# A nanobody on the helical face of ribosomal protein uS9

The starting nanobody covers a mostly helical face of bacterial uS9, a protein of the small ribosomal subunit, where exposed hydrophobic side chains lie among charged ones. Every structure and outcome here is computed, with a model's assessment of the interface standing in for measurement.

Target sequence: MNTISGRRKEATAVVRLTKGTGVVTVNKKSIDEYFGRDVAKMIVRQPLVLTKNAEAYDVDAKVQGGGSFGQAGAIRLAISKALLEENPELRAELKKAGYLTRDSRVKERKKVGLKKARKSPQFSKR

Starting nanobody: QVQLVESGGGLVQAGGSLRLSCTASGRTSSIRQTAWFRQAPGKEREFLATVILIGDSIYYMDSVKGRFTISRDKGKNTVYLQMDSLKPEDTAVYYCTAGSQGNLFSFYWGQGTQVTVSS

This is the structural model for those sequences.
């Protein structure tokens, strides 16, 4: 029943897990209404699917800030932490999957276009 | 990097069945999750089902639960989507995707395979 928070860059999420049937609500909307058909709702479900709890708990999430992927990542982290409160033996599995860390982006997007500096587009017009 | 190739699409009458395949090549040892999406013309890509490879944990969205089944052939790096009781609303391009552990931004996508269900 505890409220558990997660953070991913500019996005902040708090979640509450309760025993249930797998209903996921985000900001008072169903996950389908909130994220639509986006990959984001697959991301949010990852820790529940991994631990075979996708139909064991209901999730009530509140999230703000960031974009869709950031919000999904924040919620995923919060769900993973909440699962640990319910069952600490899940720690190794969740950590191995990478669901307990704030994932870093692979590359640093330096200010994008302003300095796209290399005006030599790959291909010389051949 | 990882390349995914879907196959098995085609034309089928309503009520019929198809089995889609998603075969991975390249650095396949980094794959931790495979998922199926579909996209009908003019619509957003729709998530259908996924398998997390460690433990074979599978999840289906309600729109396909009971009709679609994921299975795997670990030796062939292939994930299947068995689609039964097909409806015209299932007409779409079907994509598989594969992701590594925890990464939100590195989903590899196949080219898609067309499924057309005639009424």
């Amino acid at each position: 029943m505890n409220t558990i928070s997660g953070r991913r860059k500019e996005a902040t999420a708090v979640v509450r897990l309760t025993k249930g049937t797998g209903v996921v609500t985000v900001n008072k909307k169903s996950i389908d209404e909130y994220f639509g058909r986006d990959v984001a709702k697959m991301i949010v479900r990852q820790p529940l699917v991994l631990t075979k709890n996708a139909e064991a708990y209901d999730v009530d999430a509140k999230v703000q800030g960031g974009g869709s992927f950031g919000q999904a990542g924040a919620i995923r982290l919060a769900i993973s932490k909440a699962l640990l409160e319910e069952n600490p033996e899940l720690r190794a599995e969740l950590k191995k999957a990478g669901y307990l860390t704030r994932d870093s982006r692979v590359k640093e997007r330096k200010k994008v276009g302003l300095k796209k500096a290399r005006k030599s587009p790959q291909f010389s017009k051949r | 990097q990882v390349q995914l190739v879907e196959s098995g699409g085609g034309l089928v009458q309503a009520g019929g069945s198809l089995r889609l395949s998603c075969t991975a090549s390249g650095r396949t040892s980094s794959i931790r999750q495979t998922a199926w999406f579909r996209q009908a013309p003019g619509k957003e890509r729709e998530f259908l089902a996924t398998v997390i490879l460690i433990g074979d944990s599978i999840y289906y969205m309600d729109s396909v639960k009971g009709r679609f089944t994921i299975s795997r052939d670990k030796g062939k790096n292939t994930v299947y989507l068995q689609m039964d009781s097909l409806k015209p609303e299932d007409t779409a391009v079907y994509y598989c995707t594969a992701g590594s552990q925890g990464n939100l931004f590195s989903f590899y996508w196949g080219q898609g395979t067309q499924v057309t269900v005639s009424s």

Residues are numbered sequentially along each chain, without an antibody numbering scheme. Each mutant is made from the working design, the best so far, and compared with it.

## The Met42 patch and the Lys52 edge of the target

The first mutant changes Gly55 to Asn in CDR2 and Phe107 to Trp in CDR3. The glycine's backbone hydrogen-bonds to target Lys52, while the phenylalanine lies against target Val39, Met42 and Ile43. The mutant ranks higher and becomes the working design. Asn55 keeps the backbone bond and adds hydrogen bonds to target Glu93 and the Leu50 backbone. Trp107 rests on target Met42, and binder Ile54 now meets target Lys96 and Ala97. The added polar bonds may explain the gain, but neither mutation is tested alone.

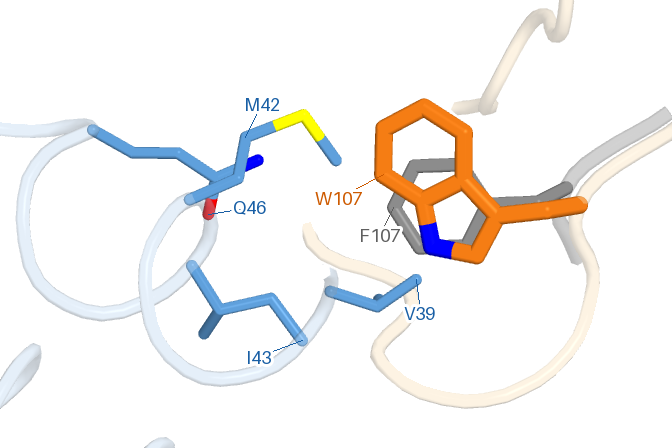
Phe107 to Trp beside target Val39, Met42, Ile43 and Gln46, with the old side chain gray, the new one orange and target residues blue. Throughout, dashed lines are the polar contacts of just the one model drawn; some don't hold up in repeat predictions, and the text doesn't count them.

Next, Gln33 in CDR1 and Asn55 both become Ser. Gln33 lies against target Gln46 and hydrogen-bonds to it, while Asn55 bonds to target Leu50, Lys52 and Glu93. The modelled interaction gets weaker. Both serines only graze these partners, so they are probably too short to preserve the bonds.

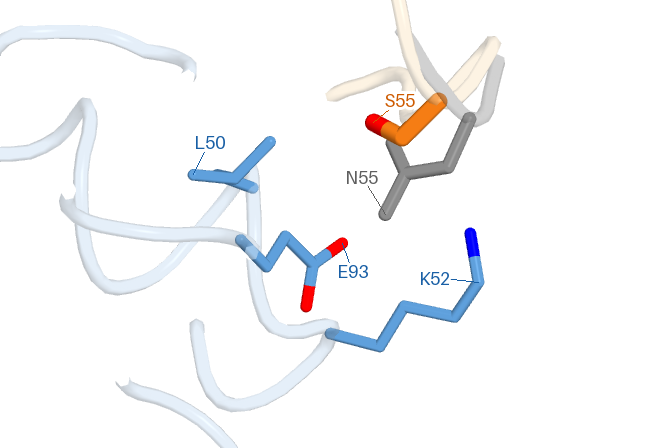
Asn55 to Ser, with target Leu50, Lys52 and Glu93.

Ile58 to His alters a CDR2 residue that only brushes target Val49. The ranking is essentially unchanged, and Ile58 stays. Histidine is equally peripheral, which probably explains the tolerance, although neighboring Ser57 loses contact with target Leu50 and its bond to Lys52.

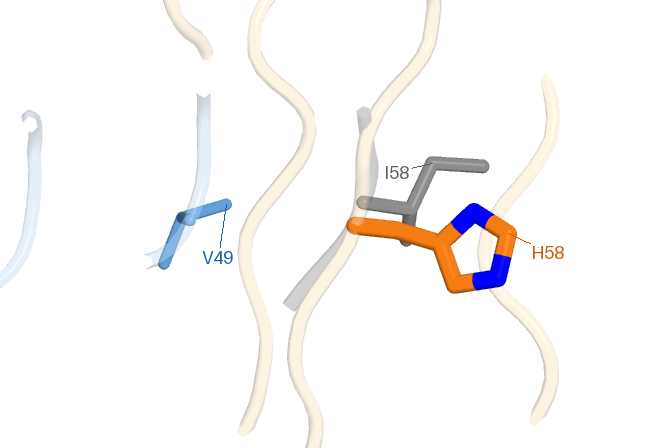
Ile58 to His, near target Val49.

Ala35 to Val enlarges a CDR1 side chain in marginal contact with target Met42. This is a poorer predicted binder. Valine does reach the methionine, but binder Trp107 loses it, suggesting competition for the same space. Binder Asp62 also comes near the like charge of target Glu55.

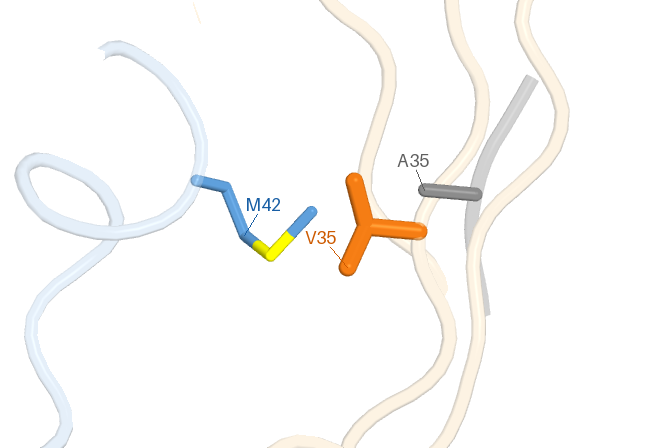
Ala35 to Val, beside target Met42.

## CDR3 at target Phe69

Phe105 to Asp replaces a ring that lies against target Phe69 and Phe123. Predicted binding stays about level, and the mutation is not kept. Aspartate scarcely reaches target Phe69, binder Gly102 loses its bond to target Arg76, and binder Leu104 leaves target Gly73. The contacts do not explain why these losses cost so little.

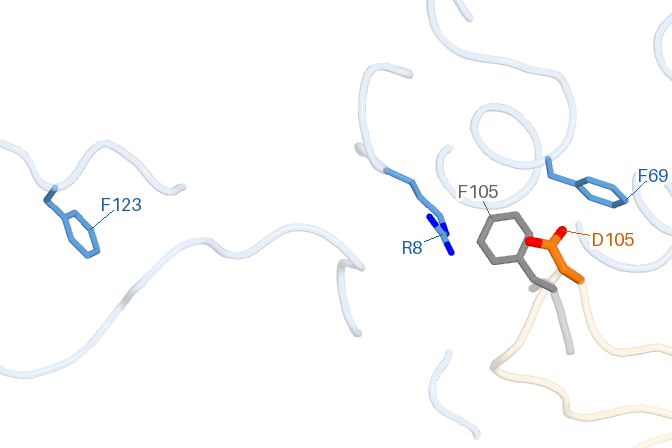
Phe105 to Asp, with target Arg8, Phe69 and Phe123.

## CDR2 along target Val49 and Leu50

Ile52 to Asn comes with Tyr59 to Thr. The isoleucine covers target Gln46, Val49 and Leu50; the tyrosine lies along target Arg45, Val49 and Ala54 and hydrogen-bonds to the arginine. The mutant ranks far lower. The nanobody adopts a different pose, with Asn52 grazing target Ala97 and Thr59 retaining only Val49. Removing so much hydrophobic surface probably unseats the loop, though the two effects cannot be separated.

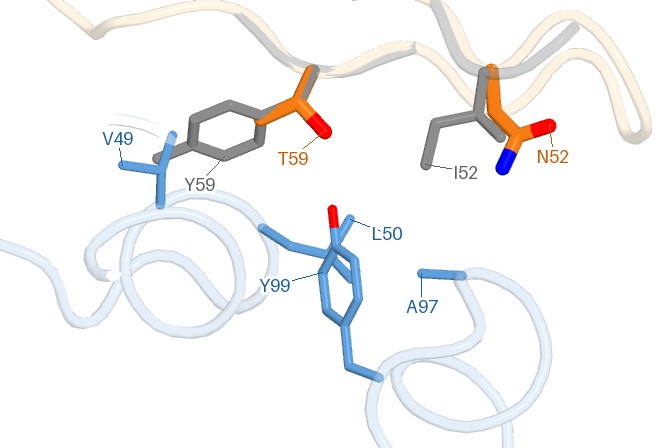
Tyr59 to Thr and Ile52 to Asn, with the earlier binder laid onto the new pose near target Val49, Leu50, Ala97 and Tyr99.

Another mutant pairs Ile54 to Val with Asp56 to Gly. Ile54 contacts target Leu50, Lys96 and Ala97, whereas Asp56 only skims target Lys52. It ranks about the same and is set aside. The pose shifts, Val54 just reaches target Leu50, Gly56 has no lasting partner, and binder Gln33 and Ile52 slip off target Gln46. These losses leave the unchanged ranking unexplained.

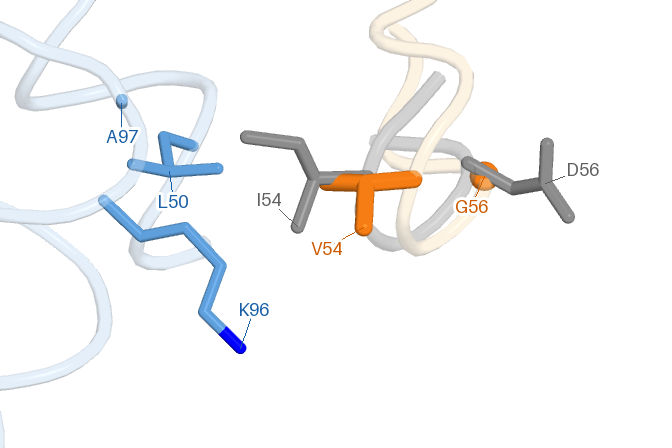
Ile54 to Val and Asp56 to Gly, with target Leu50, Lys96 and Ala97.

Gln33 to Arg is combined with Ser57 to Leu. Gln33 bonds to target Gln46, and Ser57 nestles against target Val49 and Leu50, hydrogen-bonding to their backbone and to Lys52. The mutant is predicted to bind far worse. The model cannot place it reliably, so new contacts are unknown. Leucine may crowd the helix, or arginine may suit this basic target poorly.

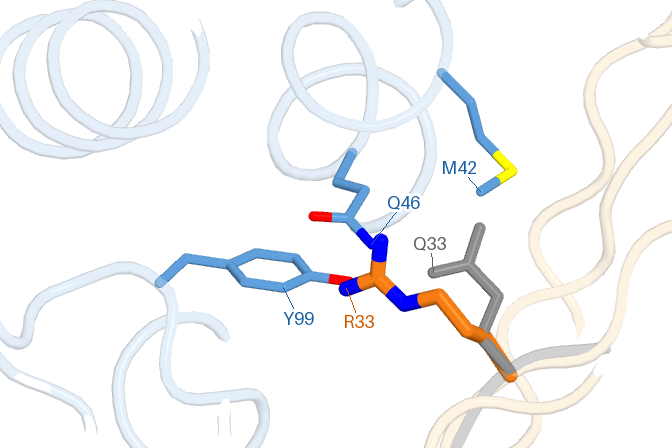
Gln33 to Arg, laid onto the working design's pose beside target Met42, Gln46 and Tyr99.

Ile54 to Asp and Ser57 to Trp alter the contact with target Leu50, Lys96 and Ala97 and the serine's bonds around target Val49 to Lys52. The modelled interaction becomes much weaker, again without a trustworthy placement. An indole may not fit the serine's space, and a carboxylate could be costly against hydrophobic surface.

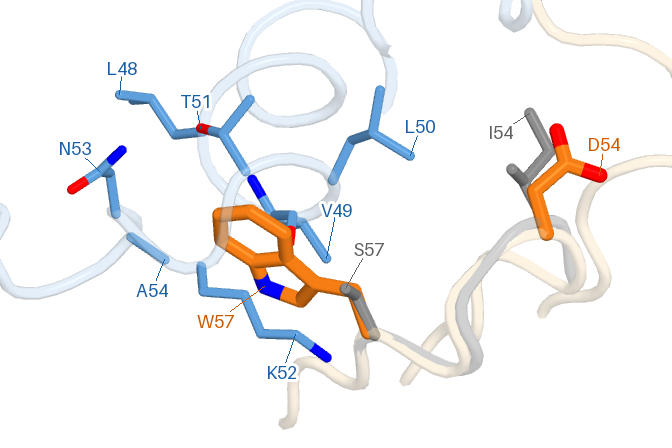
Ser57 to Trp and Ile54 to Asp, laid onto the working design's pose along target Leu48 to Ala54.

Asp56 to Asn, at the fringe of target Lys52, accompanies Ser57 to Tyr, which replaces the same hydrogen-bonding serine. The pair is computed to be strongly unfavorable. Asn56 has no stable partner, and Tyr57 lies on target Val49 and Lys52 in a shifted pose. Binder Met61 gains target Arg45, but Gln33 and Ile52 leave target Gln46, and Ile54 leaves target Ala97. Bulk at binder position 57 is the likely common problem in these mutants, although it is never isolated.

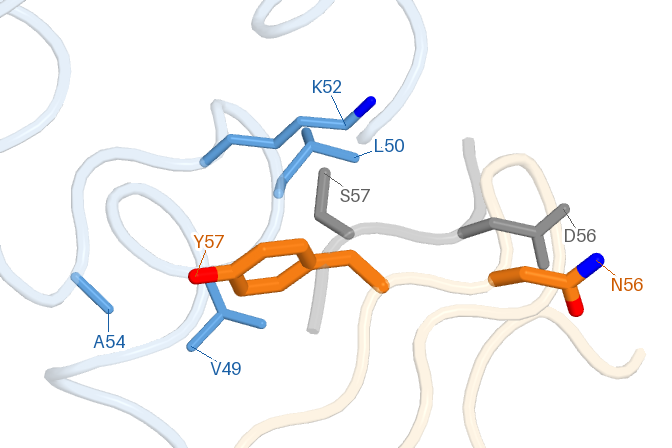
Ser57 to Tyr and Asp56 to Asn, with target Val49, Leu50, Lys52 and Ala54.

## Hydrophobic contacts in CDR3 and CDR2

Phe105 to Tyr and Trp107 to Thr change the rings that meet target Phe69 and Phe123, and target Met42, respectively. The mutant ranks lower. Tyr105 keeps target Phe69, but Thr107 makes no persistent contact, and binder Leu104 loses target Gly73. Since position 105 tolerates even aspartate, losing the tryptophan is the likelier cause.

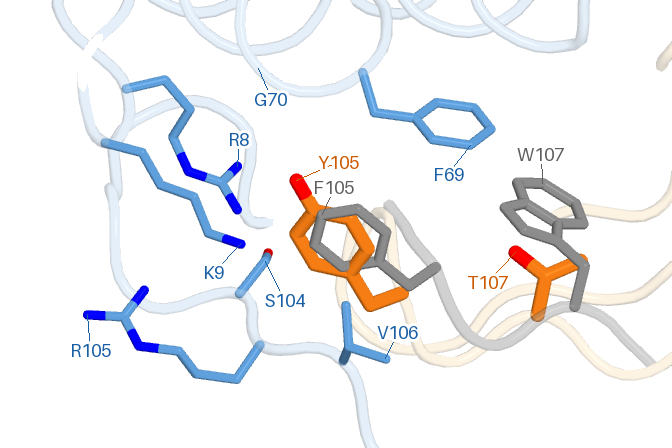
Phe105 to Tyr and Trp107 to Thr, with target residues including Arg8, Lys9, Phe69 and Arg105.

Ile52 to Gln, made alone, puts an amide where isoleucine covers target Gln46, Val49 and Leu50. It is predicted to bind worse. Glutamine keeps target Leu50 and hydrogen-bonds to Tyr99 and the Gln46 backbone, while binder Arg45 gains a salt bridge to target Asp38. These polar gains apparently cannot replace the hydrophobic fit over target Val49.

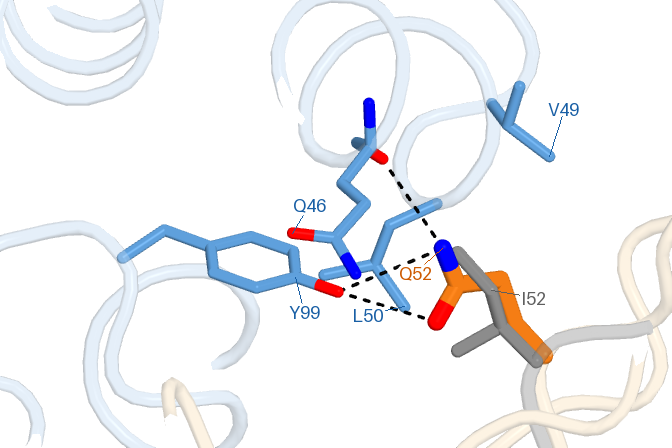
Ile52 to Gln, among target Gln46, Val49, Leu50 and Tyr99.

Ser57 to Ala removes the hydroxyl beside target Val49, Leu50 and Lys52, while Leu104 to Ile reshapes a CDR3 contact with target Arg8, Ile43 and Gly73. The modelled interaction gets stronger, and both mutations enter the working design. Ala57 fits against the same residues without hydrogen bonds, and Ile104 adds target Phe69 to the leucine's partners. Either could supply the gain, but small size seems to matter more than polarity at position 57.

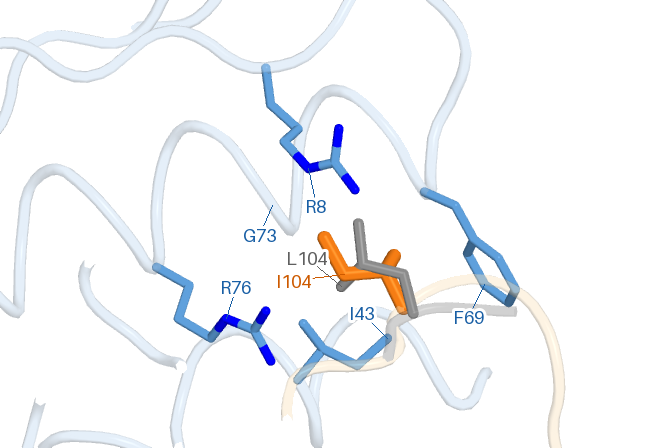
Leu104 to Ile, among target Arg8, Ile43, Phe69, Gly73 and Arg76.

## CDR3 and the target's basic rim

Gly102 to Thr is paired with Asn103 to Asp. The glycine's backbone hydrogen-bonds to target Arg76 and the Ala97 backbone; the asparagine has no regular partner. The result is a poorer predicted binder. Neither new residue holds a contact, and binder Gln101 loses its bond to the target Lys96 backbone. Threonine may prevent the close approach that glycine allows, though the added charge could contribute.

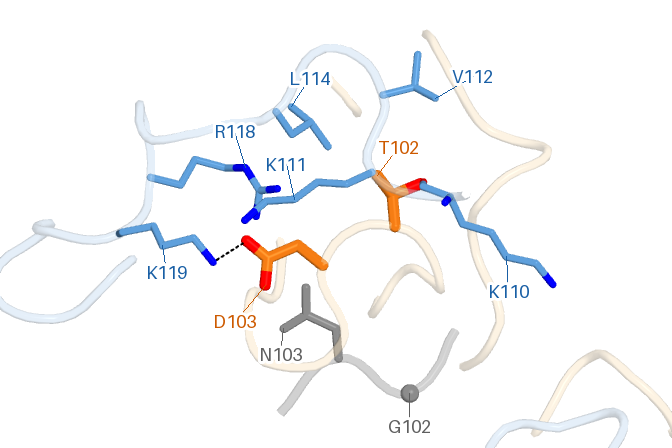
Gly102 to Thr and Asn103 to Asp, with the earlier binder laid onto the new pose and target residues including Lys110, Lys111, Arg118 and Lys119.

Phe105 to Asp returns in the updated working design, where the ring touches target Lys9 and Phe69. The ranking hardly moves, so phenylalanine stays. Aspartate now forms salt bridges with target Arg8 and Lys9, which may offset the lost ring contacts.

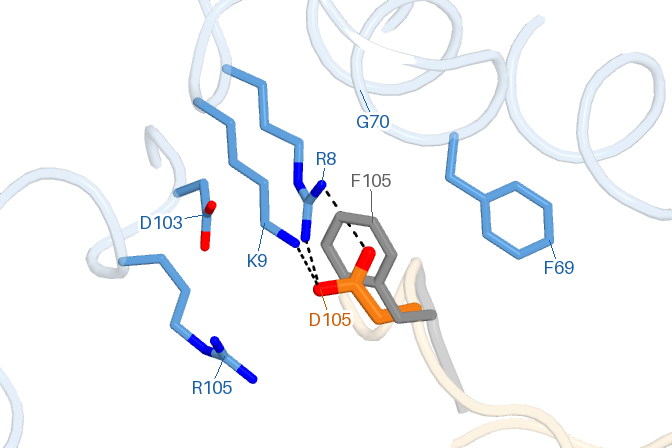
Phe105 to Asp, with target residues including Arg8, Lys9 and Phe69.

Gln101 to Arg lengthens a side chain that hydrogen-bonds to the target Lys96 backbone. The mutation is computed to be favorable and is kept. Arginine bonds to the backbone of both target Lys95 and Lys96 and rests against Gly98. It probably caps the helix end, where exposed carbonyls welcome a positive charge despite the nearby lysines.

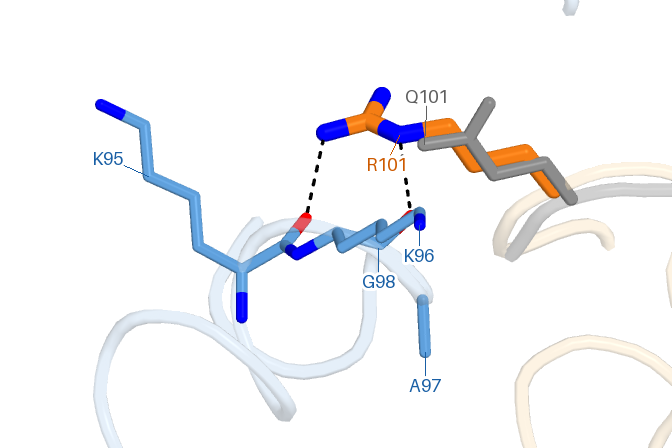
Gln101 to Arg, beside target Lys95, Lys96, Ala97 and Gly98.

## What the target favors

The best design carries Gly55 to Asn, Ser57 to Ala, Gln101 to Arg, Leu104 to Ile and Phe107 to Trp. It ranks far higher than the start, and its interface is confidently predicted.

Final nanobody: QVQLVESGGGLVQAGGSLRLSCTASGRTSSIRQTAWFRQAPGKEREFLATVILINDAIYYMDSVKGRFTISRDKGKNTVYLQMDSLKPEDTAVYYCTAGSRGNIFSWYWGQGTQVTVSS

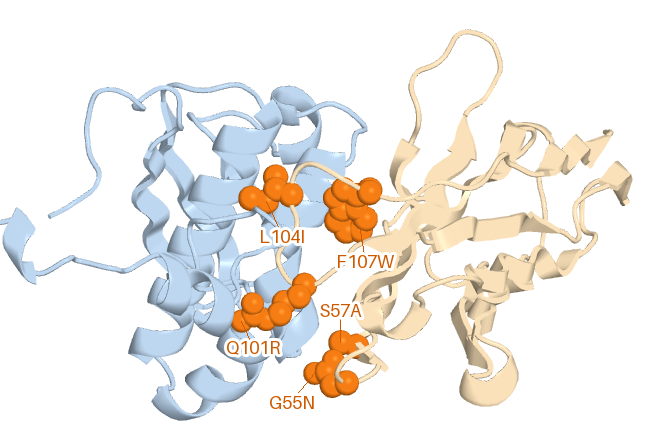
The final complex, with the target pale blue, the binder pale orange and side chains that differ from the start as orange spheres.

The predictions favor hydrophobic cover on two target patches. Val49 and Leu50 take binder Ile52, Tyr59 and a small residue at position 57. The surface spanning target Met42, Ile43 and Phe69 takes an aromatic at binder position 107 and a branched aliphatic at 104, with Ala35 leaving room.

Around these patches, the model favors well-placed hydrogen bonds: binder Gln33 to target Gln46, Asn55 to target Leu50 and Glu93, the Gly102 backbone to target Arg76 and Ala97, and Arg101 to the target's helix end. Of these, only Arg101 is tested in isolation. Binder positions 58 and 105 tolerate the changes tried, as do 54 and 56 when trimmed together.

The predictions argue against an amide at binder position 52 and valine at 35. On the evidence of paired mutations, they also discourage bulk at 57, threonine at 102, and short side chains at 33, 55, 59 and 107.